Engineer: What is the target, and what do we start from?

Analyst: The target is a response regulatory domain-containing protein from Nitrospirota, and the sequence may be one domain of it. Domains of this family typically act as switches, controlled by phosphorylation of a conserved aspartate.

Engineer: Here are the two chains, target first.

Target: MSPVTNGKGAVLLIVEDDREMRSLLCDEFCGMGYQLREARDGDEAFLSVLQSVPDAILTDLRMPAGGDDYVSRLRTVAPQCPIVVMTAFGDARLKAQVLKAGANAYFDKPVHIAELKNCVQQLLNHGPGAEGR

Starting binder, 73 residues: MTKREVFLEVIREHIEAMERRGKDPSELRRLYEEVERSPESEFNRLFRIMYDLHKRYGLKARGLKLLYRMIMQ

In silico complex, binder last:
């Protein structure tokens, strides 16, 4: 049995404060069959994860409550959940910090939609990003 | 509409949003000129600059979703 050949049934939490960008991401991933939860900032994302751990998290950093310890807080309450970060204004230092805090992948915005789709699918196919490599 | 035309229109919307807030749109005006004269091979880089300004200022400008799809498919 193929573990995941598309997004069918998996719950994806999309965290993005920009309405148009959030709508774009939701459209693209809904078209792949994911069940979507949305959050507009880091506090909403954290509460959503506390209530129910999603199968993966796709999150921005440049948003309210998306700073310093956001990724590590998500990792604390969701030890096994794949976390994919996208951000504007990133650099190699921020990338290293975010991965060390527990993110499984990091993209500089703007990112190609196909790359995000492939990354999320690969992480779900290979299980949670507990390996970190 | 071409990618250039859509890009220029979205930048214009961002300029108007900045002006409504009493903020200086000079960076966006320079970006507009750069998009006018640059080949489409530069549009990914130029879109990043615009998107960074969009996020920095929390701008609400129409057309961002369409432009993203045209440039970052």
């Amino acid at each position: 049995m193929s573990p995941v050949t598309n997004g069918k049934g998996a719950v994806l939490l999309i965290v993005e404060d920009d309405r148009e960008m959030r709508s774009l991401l939701c459209d693209e991933f809904c078209g792949m069959g994911y069940q979507l939860r949305e959050a507009r900032d880091g506090d909403e994302a954290f509460l959503s994860v506390l209530q129910s751990v999603p199968d993966a998290i796709l999150t921005d950093l440049r948003m309210p409550a998306g700073g310093d310890d956001y990724v590590s807080r998500l990792r604390t309450v969701a030890p096994q959940c794949p976390i994919v970060v996208m951000t504007a204004f990133g650099d190699a230092r921020l990338k290293a910090q975010v991965l060390k805090a527990g993110a499984n992948a990091y993209f500089d915005k703007p990112v190609h939609i196909a790359e995000l789709k492939n990354c999320v699918q690969q992480l779900l196919n290979h299980g949670p990003g507990a390996e970190g490599r | 509409m071409t990618k250039r035309e859509v890009f220029l229109e979205v930048i214009r919307e961002h300029i108007e949003a900045m002006e409504r807030r009493g903020k200086d749109p000079s960076e966006l005006r320079r970006l507009y000129e750069e998009v006018e004269r640059s080949p489409e091979s530069e549009f990914n880089r130029l879109f990043r600059i615009m998107y960074d300004l969009h996020k920095r200022y929390g701008l609400k400008a129409r057309g961002l979703k369409l432009l993203y799809r045209m440039i970052m498919q």

Engineer: What does the binding site look like?

Analyst: It is mixed. Target residues D17, D18, E20 and D27 make one side acidic, with E16 close by. Target K109 and R62 add positive charge, while M21, L24, F89, P110, V111 and I113 offer greasy surface. The binder meets all this with its third and fourth helices. The binding labels rest on how the interfaces score in predicted structures, so poses and outcomes alike are computed, not measured.

Engineer: Start with M50A, on the binder's third helix. Does it improve binding, or is it a liability?

Analyst: M50 has no steady contact with the target in the starting design. The substitution is a serious liability, by prediction: the mutant falls far behind, and the model no longer places it reliably on the target. The contacts don't explain that. Alanine is much smaller, so the binder's own packing may suffer, but that is an inference.

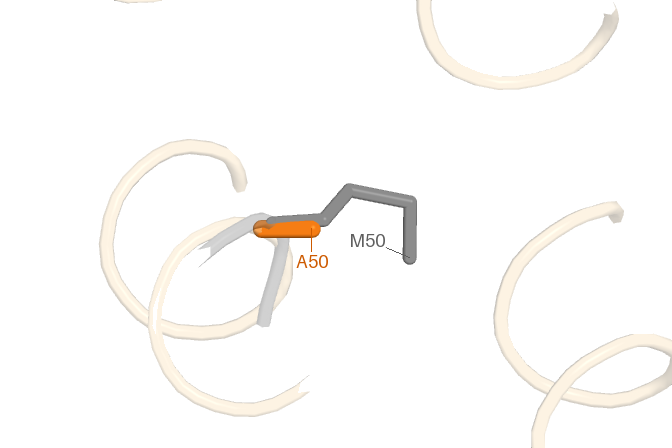
Close-up of M50A, with the old side chain in gray and the new one in orange; no target residue, which would be blue, is close enough to be drawn. Here and below, any dashes link polar atoms that lie close in one sampled model; the text goes by what most predictions agree on, which may be fewer bonds.

Engineer: Next is R48M, also on helix 3. How does this mutant fare against the target compared with the working design?

Analyst: R48 hydrogen-bonds to the backbone of target K109 and lies against target P110. The mutant is predicted to fare far worse, and the working design stays as it is. No dependable pose remains, so there are no new contacts to read. Methionine can still touch a proline, but it has no charge and can't replace the arginine's hydrogen bond, which probably matters here.

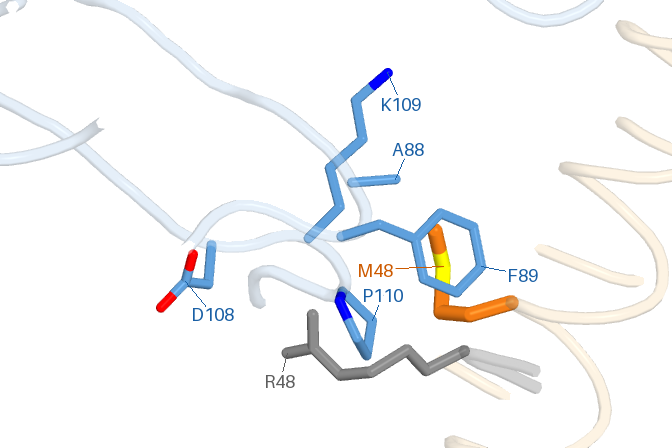
Close-up of R48M, with target residues A88, F89, D108, K109 and P110.

Engineer: Now a triple mutant, R48L/Y51R/Y68N. How would you rate it as a modification to the binder?

Analyst: R48 has the contacts just described. Y51 hydrogen-bonds to target K109 and rests on it. Y68, on helix 4, covers target M21, L24, P110 and I113 and hydrogen-bonds to the backbone of V111. The rating is strongly harmful, most likely, with the predicted binding mode lost. Two aromatic rings go at once, and R51 would bring positive charge towards K109, but the three substitutions can't be separated.

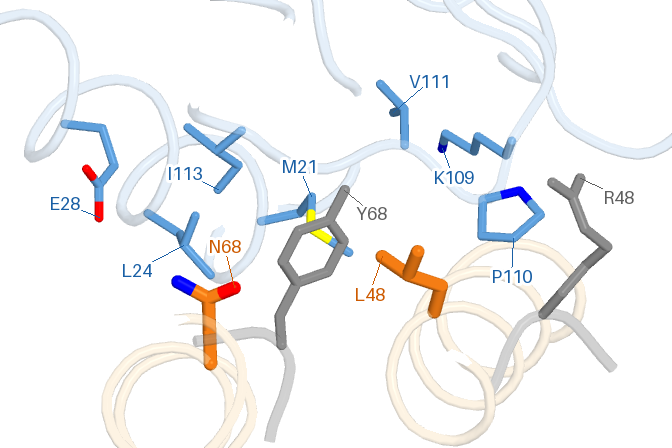
Close-up of Y68N and R48L, with target residues M21, L24, E28, K109, P110, V111 and I113.

Engineer: K65F is on helix 4. Does it improve binding, or is it a liability?

Analyst: K65 is busy. It forms a salt bridge with target D27, hydrogen-bonds to S23, lies along E20, S23 and L24, and its backbone hydrogen-bonds to E20. Replacing it is a large liability in the predictions, and the mutant has no trustworthy pose. Phenylalanine is greasy and uncharged, so it can't answer the acidic D27. That is the likely reason.

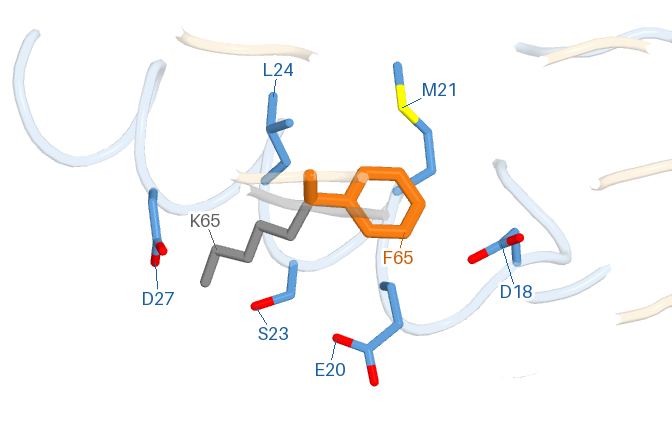
Close-up of K65F, with target residues D18, E20, M21, S23, L24 and D27.

Engineer: Then G58R, in the loop between helices 3 and 4. How does it fare?

Analyst: G58 makes no steady contact with the target. The mutant is predicted to fare better, so G58R is carried forward into the working design. R58 forms a salt bridge with target D17. A positive side chain facing an acidic patch is a plausible source of the gain.

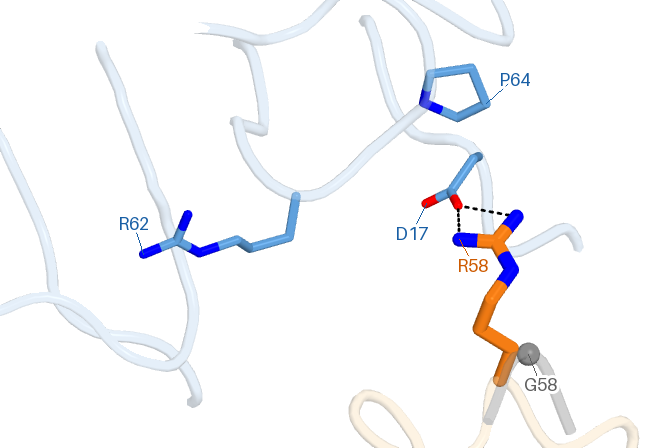
Close-up of G58R, with target residues D17, R62 and P64.

Engineer: On that new background, take L64K/Y68V/R69W, all on helix 4. What is your rating?

Analyst: L64 now sits against target E20 and M21, and its backbone hydrogen-bonds to E20. Y68 has the contacts already described. R69 touches target L24 and forms salt bridges with D27 and E28. The triple mutant is most likely very harmful: it is predicted to be far worse, with no settled pose. It gives up the tyrosine's ring and the arginine's charge together, so either loss could contribute, and none of the three can be blamed alone.

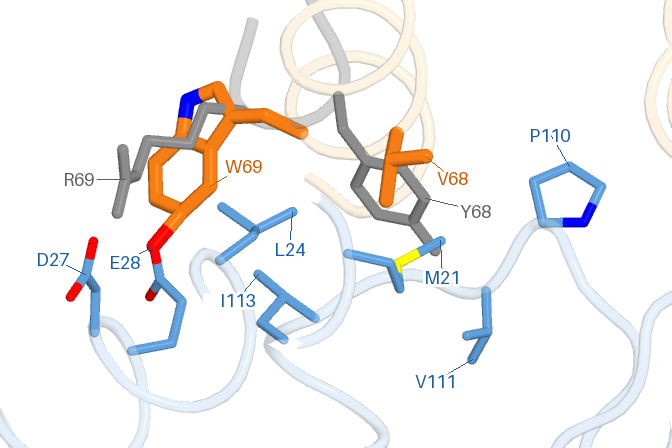
Close-up of Y68V and R69W, with target residues M21, L24, D27, E28, P110, V111 and I113.

Engineer: L64V changes one of those positions by itself. Improvement or liability?

Analyst: It starts from the same L64 contacts, with E20 and M21 on the target. It's a liability, though a more moderate one: the mutant is predicted to bind worse, and the working design stands. V64 keeps the backbone hydrogen bond to E20 but loses the side-chain contact with both residues. Valine is smaller than leucine, which probably leaves this spot underfilled.

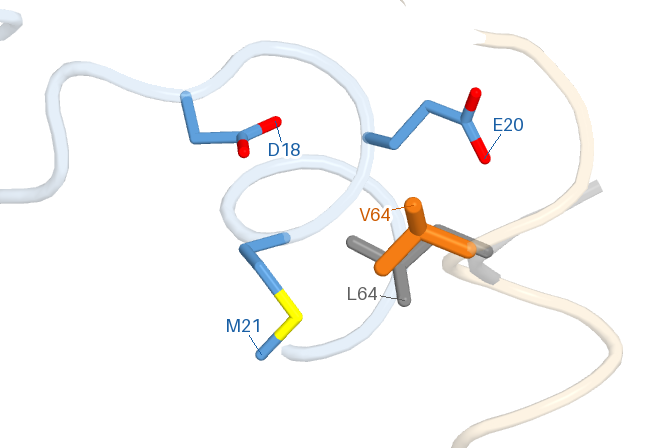
Close-up of L64V, with target residues D18, E20 and M21.

Engineer: What about R48P/A61Y/K65P? Describe how that mutant fares.

Analyst: R48 and K65 hold the contacts already given, to K109 and P110 for the first and to E20, S23, L24 and D27 for the second. A61, in the loop, only grazes target E20. The mutant is predicted to fare far worse, and the model finds no convincing way to dock it. Proline disrupts helices, and two of these substitutions put one inside a helix, so the binder's shape may be damaged. The share of A61Y is unknown.

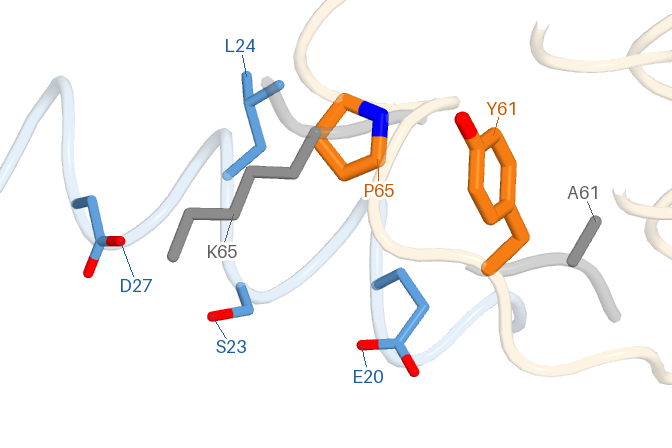
Close-up of K65P and A61Y, with target residues E20, S23, L24 and D27.

Engineer: M72V is near the end of helix 4. How do you rate it?

Analyst: M72 touches target P110, V111 and H112, and pairs backbone to backbone with I113. The substitution is harmful, most likely, with a predicted loss that is clear but not drastic. V72 still reaches P110 and V111, but the contact with H112 and the backbone pairing with I113 are gone. The neighboring Q73 also loses its backbone bond to A114, while Y51 gains contact with A88. The shorter side chain probably covers less of this greasy strip.

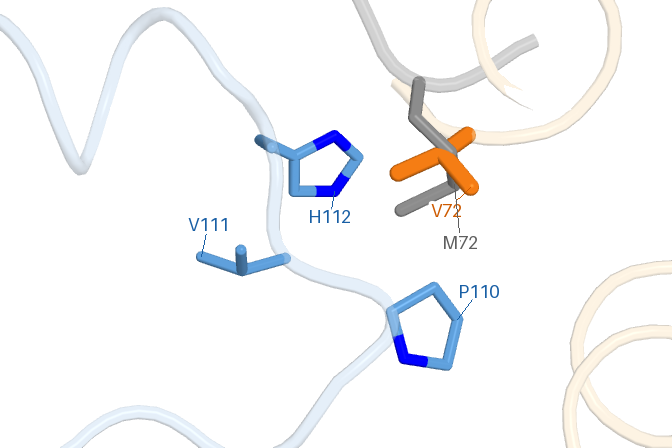
Close-up of M72V, with target residues P110, V111 and H112.

Engineer: K55M removes a charge from helix 3. Does it improve binding, or is it a liability?

Analyst: K55 forms salt bridges with target E16, D17 and D60 and rests on A88 and F89, but it also sits near the like-charged K109. The substitution improves binding, according to the prediction, and M55 joins the working design. It keeps A88 and F89, adds contact with D18, and its backbone hydrogen-bonds to target R62. Binder R58 now lies near that same R62, an unfavorable pairing of like charges. Losing three salt bridges makes the gain surprising; relief from K109 and a better greasy fit may outweigh them.

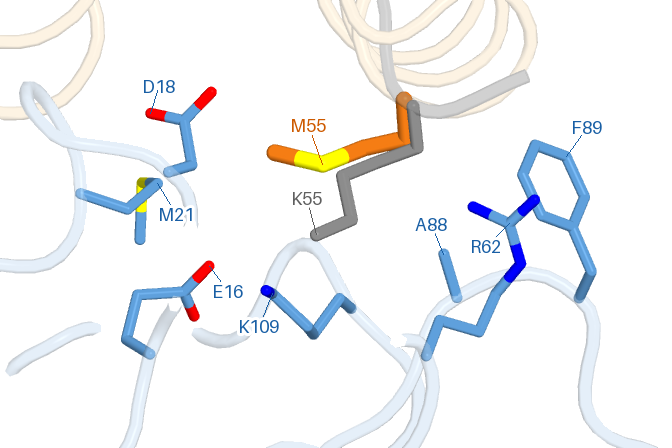
Close-up of K55M, with target residues E16, D18, M21, R62, A88, F89 and K109.

Engineer: H14Y is on helix 1, away from the site. How does this mutant fare?

Analyst: H14 has no steady contact with the target. The mutant is predicted to fare worse, so H14 stays. Y14 doesn't reach the target either. Elsewhere, Y51 loses its hydrogen bond to K109 and M55 its contact with D18, while R48 gains a hydrogen bond to the backbone of P110 and R58 moves away from target R62. Those changes are mixed, and they don't show why a distant residue matters.

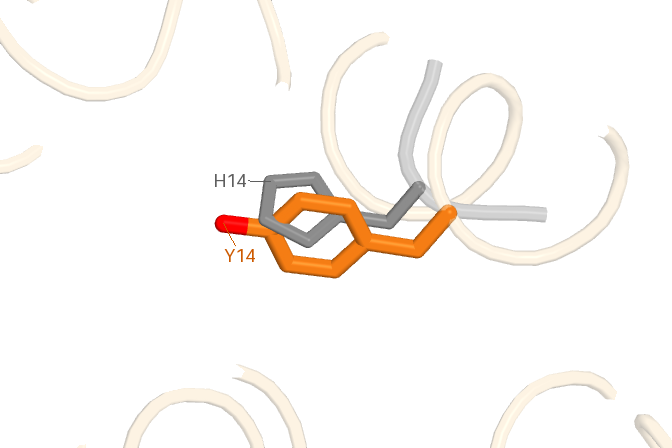
Close-up of H14Y; no target residue is close enough to be drawn.

Engineer: Back to helix 4 with K65H. Your rating?

Analyst: K65 still has its salt bridge to target D27, its hydrogen bond to S23 and its contacts along E20 and L24. K65H is harmful, most likely, and by a wide predicted margin. This time the new contacts are visible: H65 hydrogen-bonds to E20 and touches it, but S23, L24 and D27 are all left behind. M55 also loses D18 and A88, and R56 loses F89. Histidine is shorter than lysine and mostly uncharged at neutral pH, which likely explains the lost grip on D27.

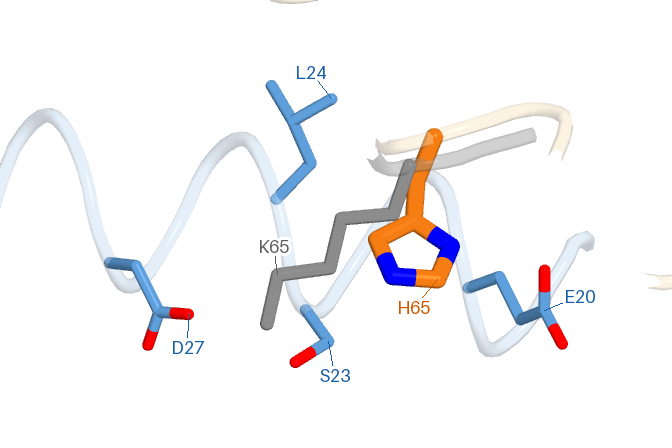
Close-up of K65H, with target residues E20, S23, L24 and D27.

Engineer: Y68K tests the helix 4 tyrosine alone. Improvement or liability?

Analyst: Y68 covers target M21, L24, P110 and I113, and hydrogen-bonds to the backbone of V111. Swapping it is a major liability: the mutant is predicted to be far worse, and its placement on the target can't be trusted. Lysine has no aromatic ring and carries a charge into a largely greasy pocket, a likely mismatch.

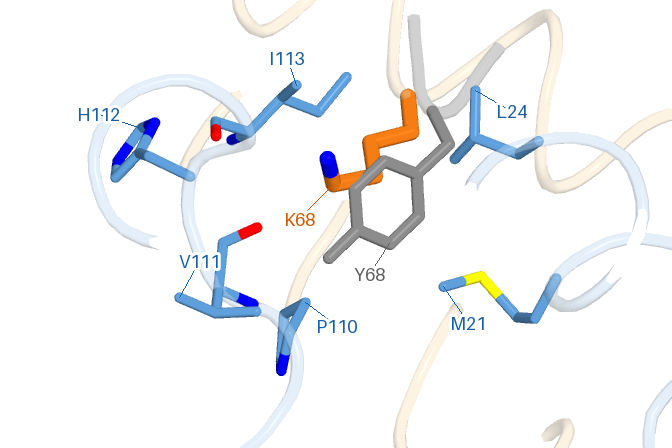
Close-up of Y68K, the mutant laid onto the earlier design's pose, with target residues M21, L24, P110, V111, H112 and I113.

Engineer: Now L46F/I49E/D52E, three substitutions on helix 3. How does the combination fare?

Analyst: L46 and I49 make no steady contact with the target, and D52 rests on F89. The mutant is predicted to fare better, and all three substitutions enter the working design. F46 and E49 still don't touch the target. E52 keeps F89 and adds a salt bridge with target R62, perhaps because glutamate is longer than aspartate. The pose also shifts: N44 now meets P110, and Y51 gains A88 and a hydrogen bond to D18 but leaves P110. M55 loses A88, and R56 loses F89. The gain belongs to the set, since nothing here separates its members.

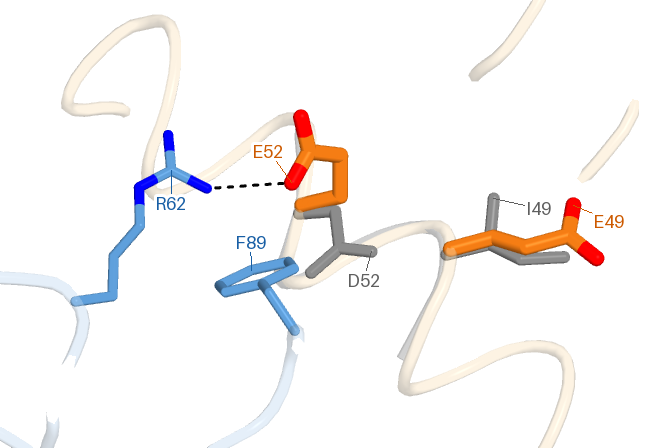
Close-up of D52E and I49E, the old binder laid onto the new pose, with target residues R62 and F89.

Engineer: L64K comes back, this time by itself. How do you rate it?

Analyst: In the shifted pose, L64 rests against target E20. The substitution is harmful, most likely, by a plain predicted margin rather than a huge one. K64 does form salt bridges with D18 and E20, and still touches E20. However, Y51 loses its hydrogen bond to D18, and M55 loses its contact with the same residue. The new lysine may compete for D18, so its added charge brings no net benefit.

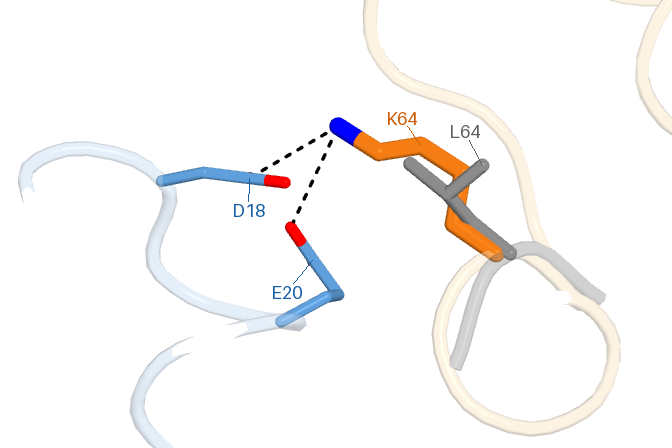
Close-up of L64K, with target residues D18 and E20.

Engineer: L67G is also on helix 4. Improvement or liability?

Analyst: L67 makes no steady contact with the target. Its removal is nonetheless a heavy liability in the predictions, and the model loses confidence in where the binder sits. No target contact accounts for this. Glycine has no side chain and makes helices more flexible, so the helix itself may be weakened.

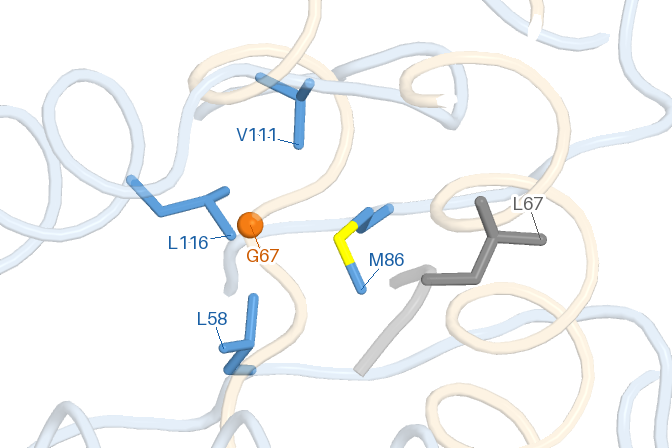
Close-up of L67G, the mutant laid onto the earlier design's pose, with target residues L58, M86, V111 and L116.

Engineer: And R48Q/K65R/M72Q? How does that mutant fare?

Analyst: R48 now rests on target P110. K65 keeps D27, S23, E20 and L24. M72 touches M21, P110, V111 and I113, and pairs with the I113 backbone. The triple mutant is predicted to fare far worse, with no stable binding mode. K65R preserves the positive charge, so charge at 65 can't be the whole story. Glutamine at 72 puts a polar group against a greasy surface, which may hurt, but the combination hides each contribution.

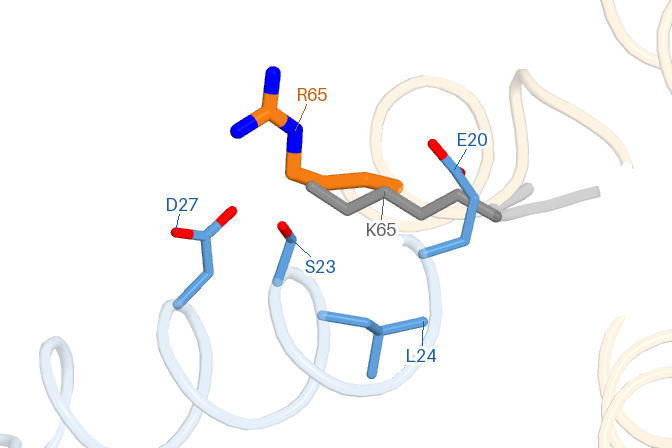
Close-up of K65R, with target residues E20, S23, L24 and D27.

Engineer: E52N revisits one member of the earlier helix 3 set. What is your rating?

Analyst: E52 holds its salt bridge with target R62 and rests on F89. E52N is harmful, most likely: predicted to be worse, though not disastrously. N52 keeps F89 but loses the salt bridge, as expected for an uncharged side chain. The pose shifts again. Y51 gives up D18 and A88 for P110, N44 leaves P110, R48 gains a hydrogen bond to the P110 backbone, and binder R58 ends up near the like-charged target R62.

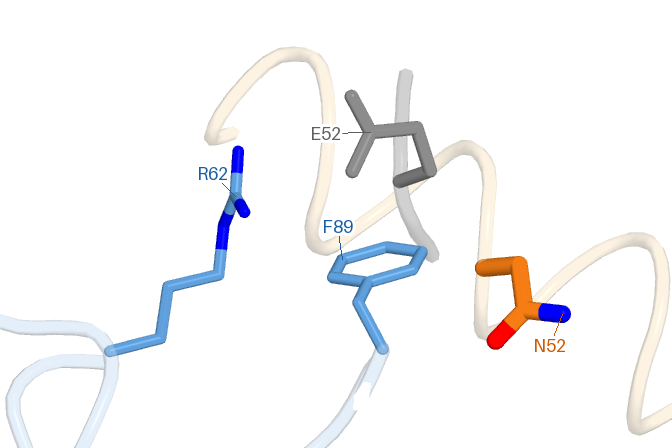
Close-up of E52N, with target residues R62 and F89.

Engineer: Which design comes out on top overall?

Analyst: The one that took on L46F/I49E/D52E, on top of G58R and K55M. It is predicted to be far better than the starting design, with a confidently modelled interface.

Final binder: MTKREVFLEVIREHIEAMERRGKDPSELRRLYEEVERSPESEFNRFFREMYELHMRYRLKARGLKLLYRMIMQ

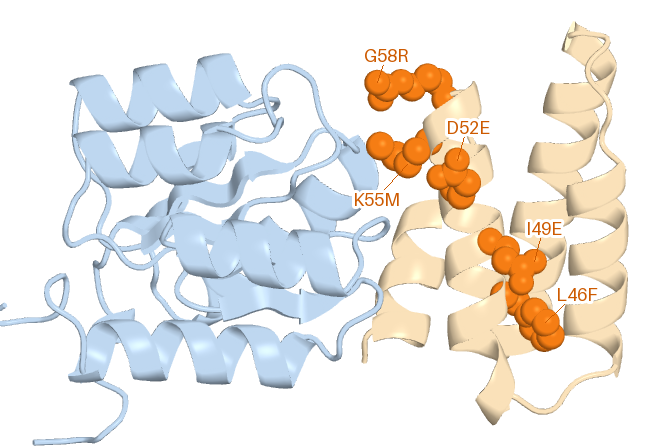
The whole final complex, target in pale blue and binder in pale orange, with side chains that differ from the start shown as orange spheres.

Engineer: So what does this target want from a binder?

Analyst: The predictions favor a helix pair that matches its mixed surface. On helix 4, position 65 wants lysine, reaching target D27 and S23: phenylalanine and histidine each fail badly alone, while arginine and proline are tested only in combinations. Position 68 wants tyrosine over M21 and its neighbors. Lysine fails there alone, and asparagine and valine appear only in losing sets. Position 64 favors leucine over both valine and lysine, and position 72 favors methionine over valine.

Engineer: And helix 3 and the loop?

Analyst: Position 48 favors arginine beside K109 and P110; methionine is the only replacement tested alone, and it loses heavily. Position 55 prefers greasy methionine to lysine. Position 58 favors arginine, facing D17. Position 52 favors glutamate over asparagine, consistent with its salt bridge to target R62, though its advantage over aspartate is not isolated. Y51 makes many contacts, but its only replacement comes within a triple mutant, so its own weight stays uncertain.

Engineer: What should a designer avoid?

Analyst: Avoid counting a new salt bridge as a sure gain, as L64K shows, or assuming every existing one is essential, as K55M shows. Avoid trimming residues just because they miss the target: M50A and L67G are both predicted to be very costly. Proline within these helices is a poor bet on general grounds, though it is tried only in a combination. The separate roles of F46 and E49 remain open.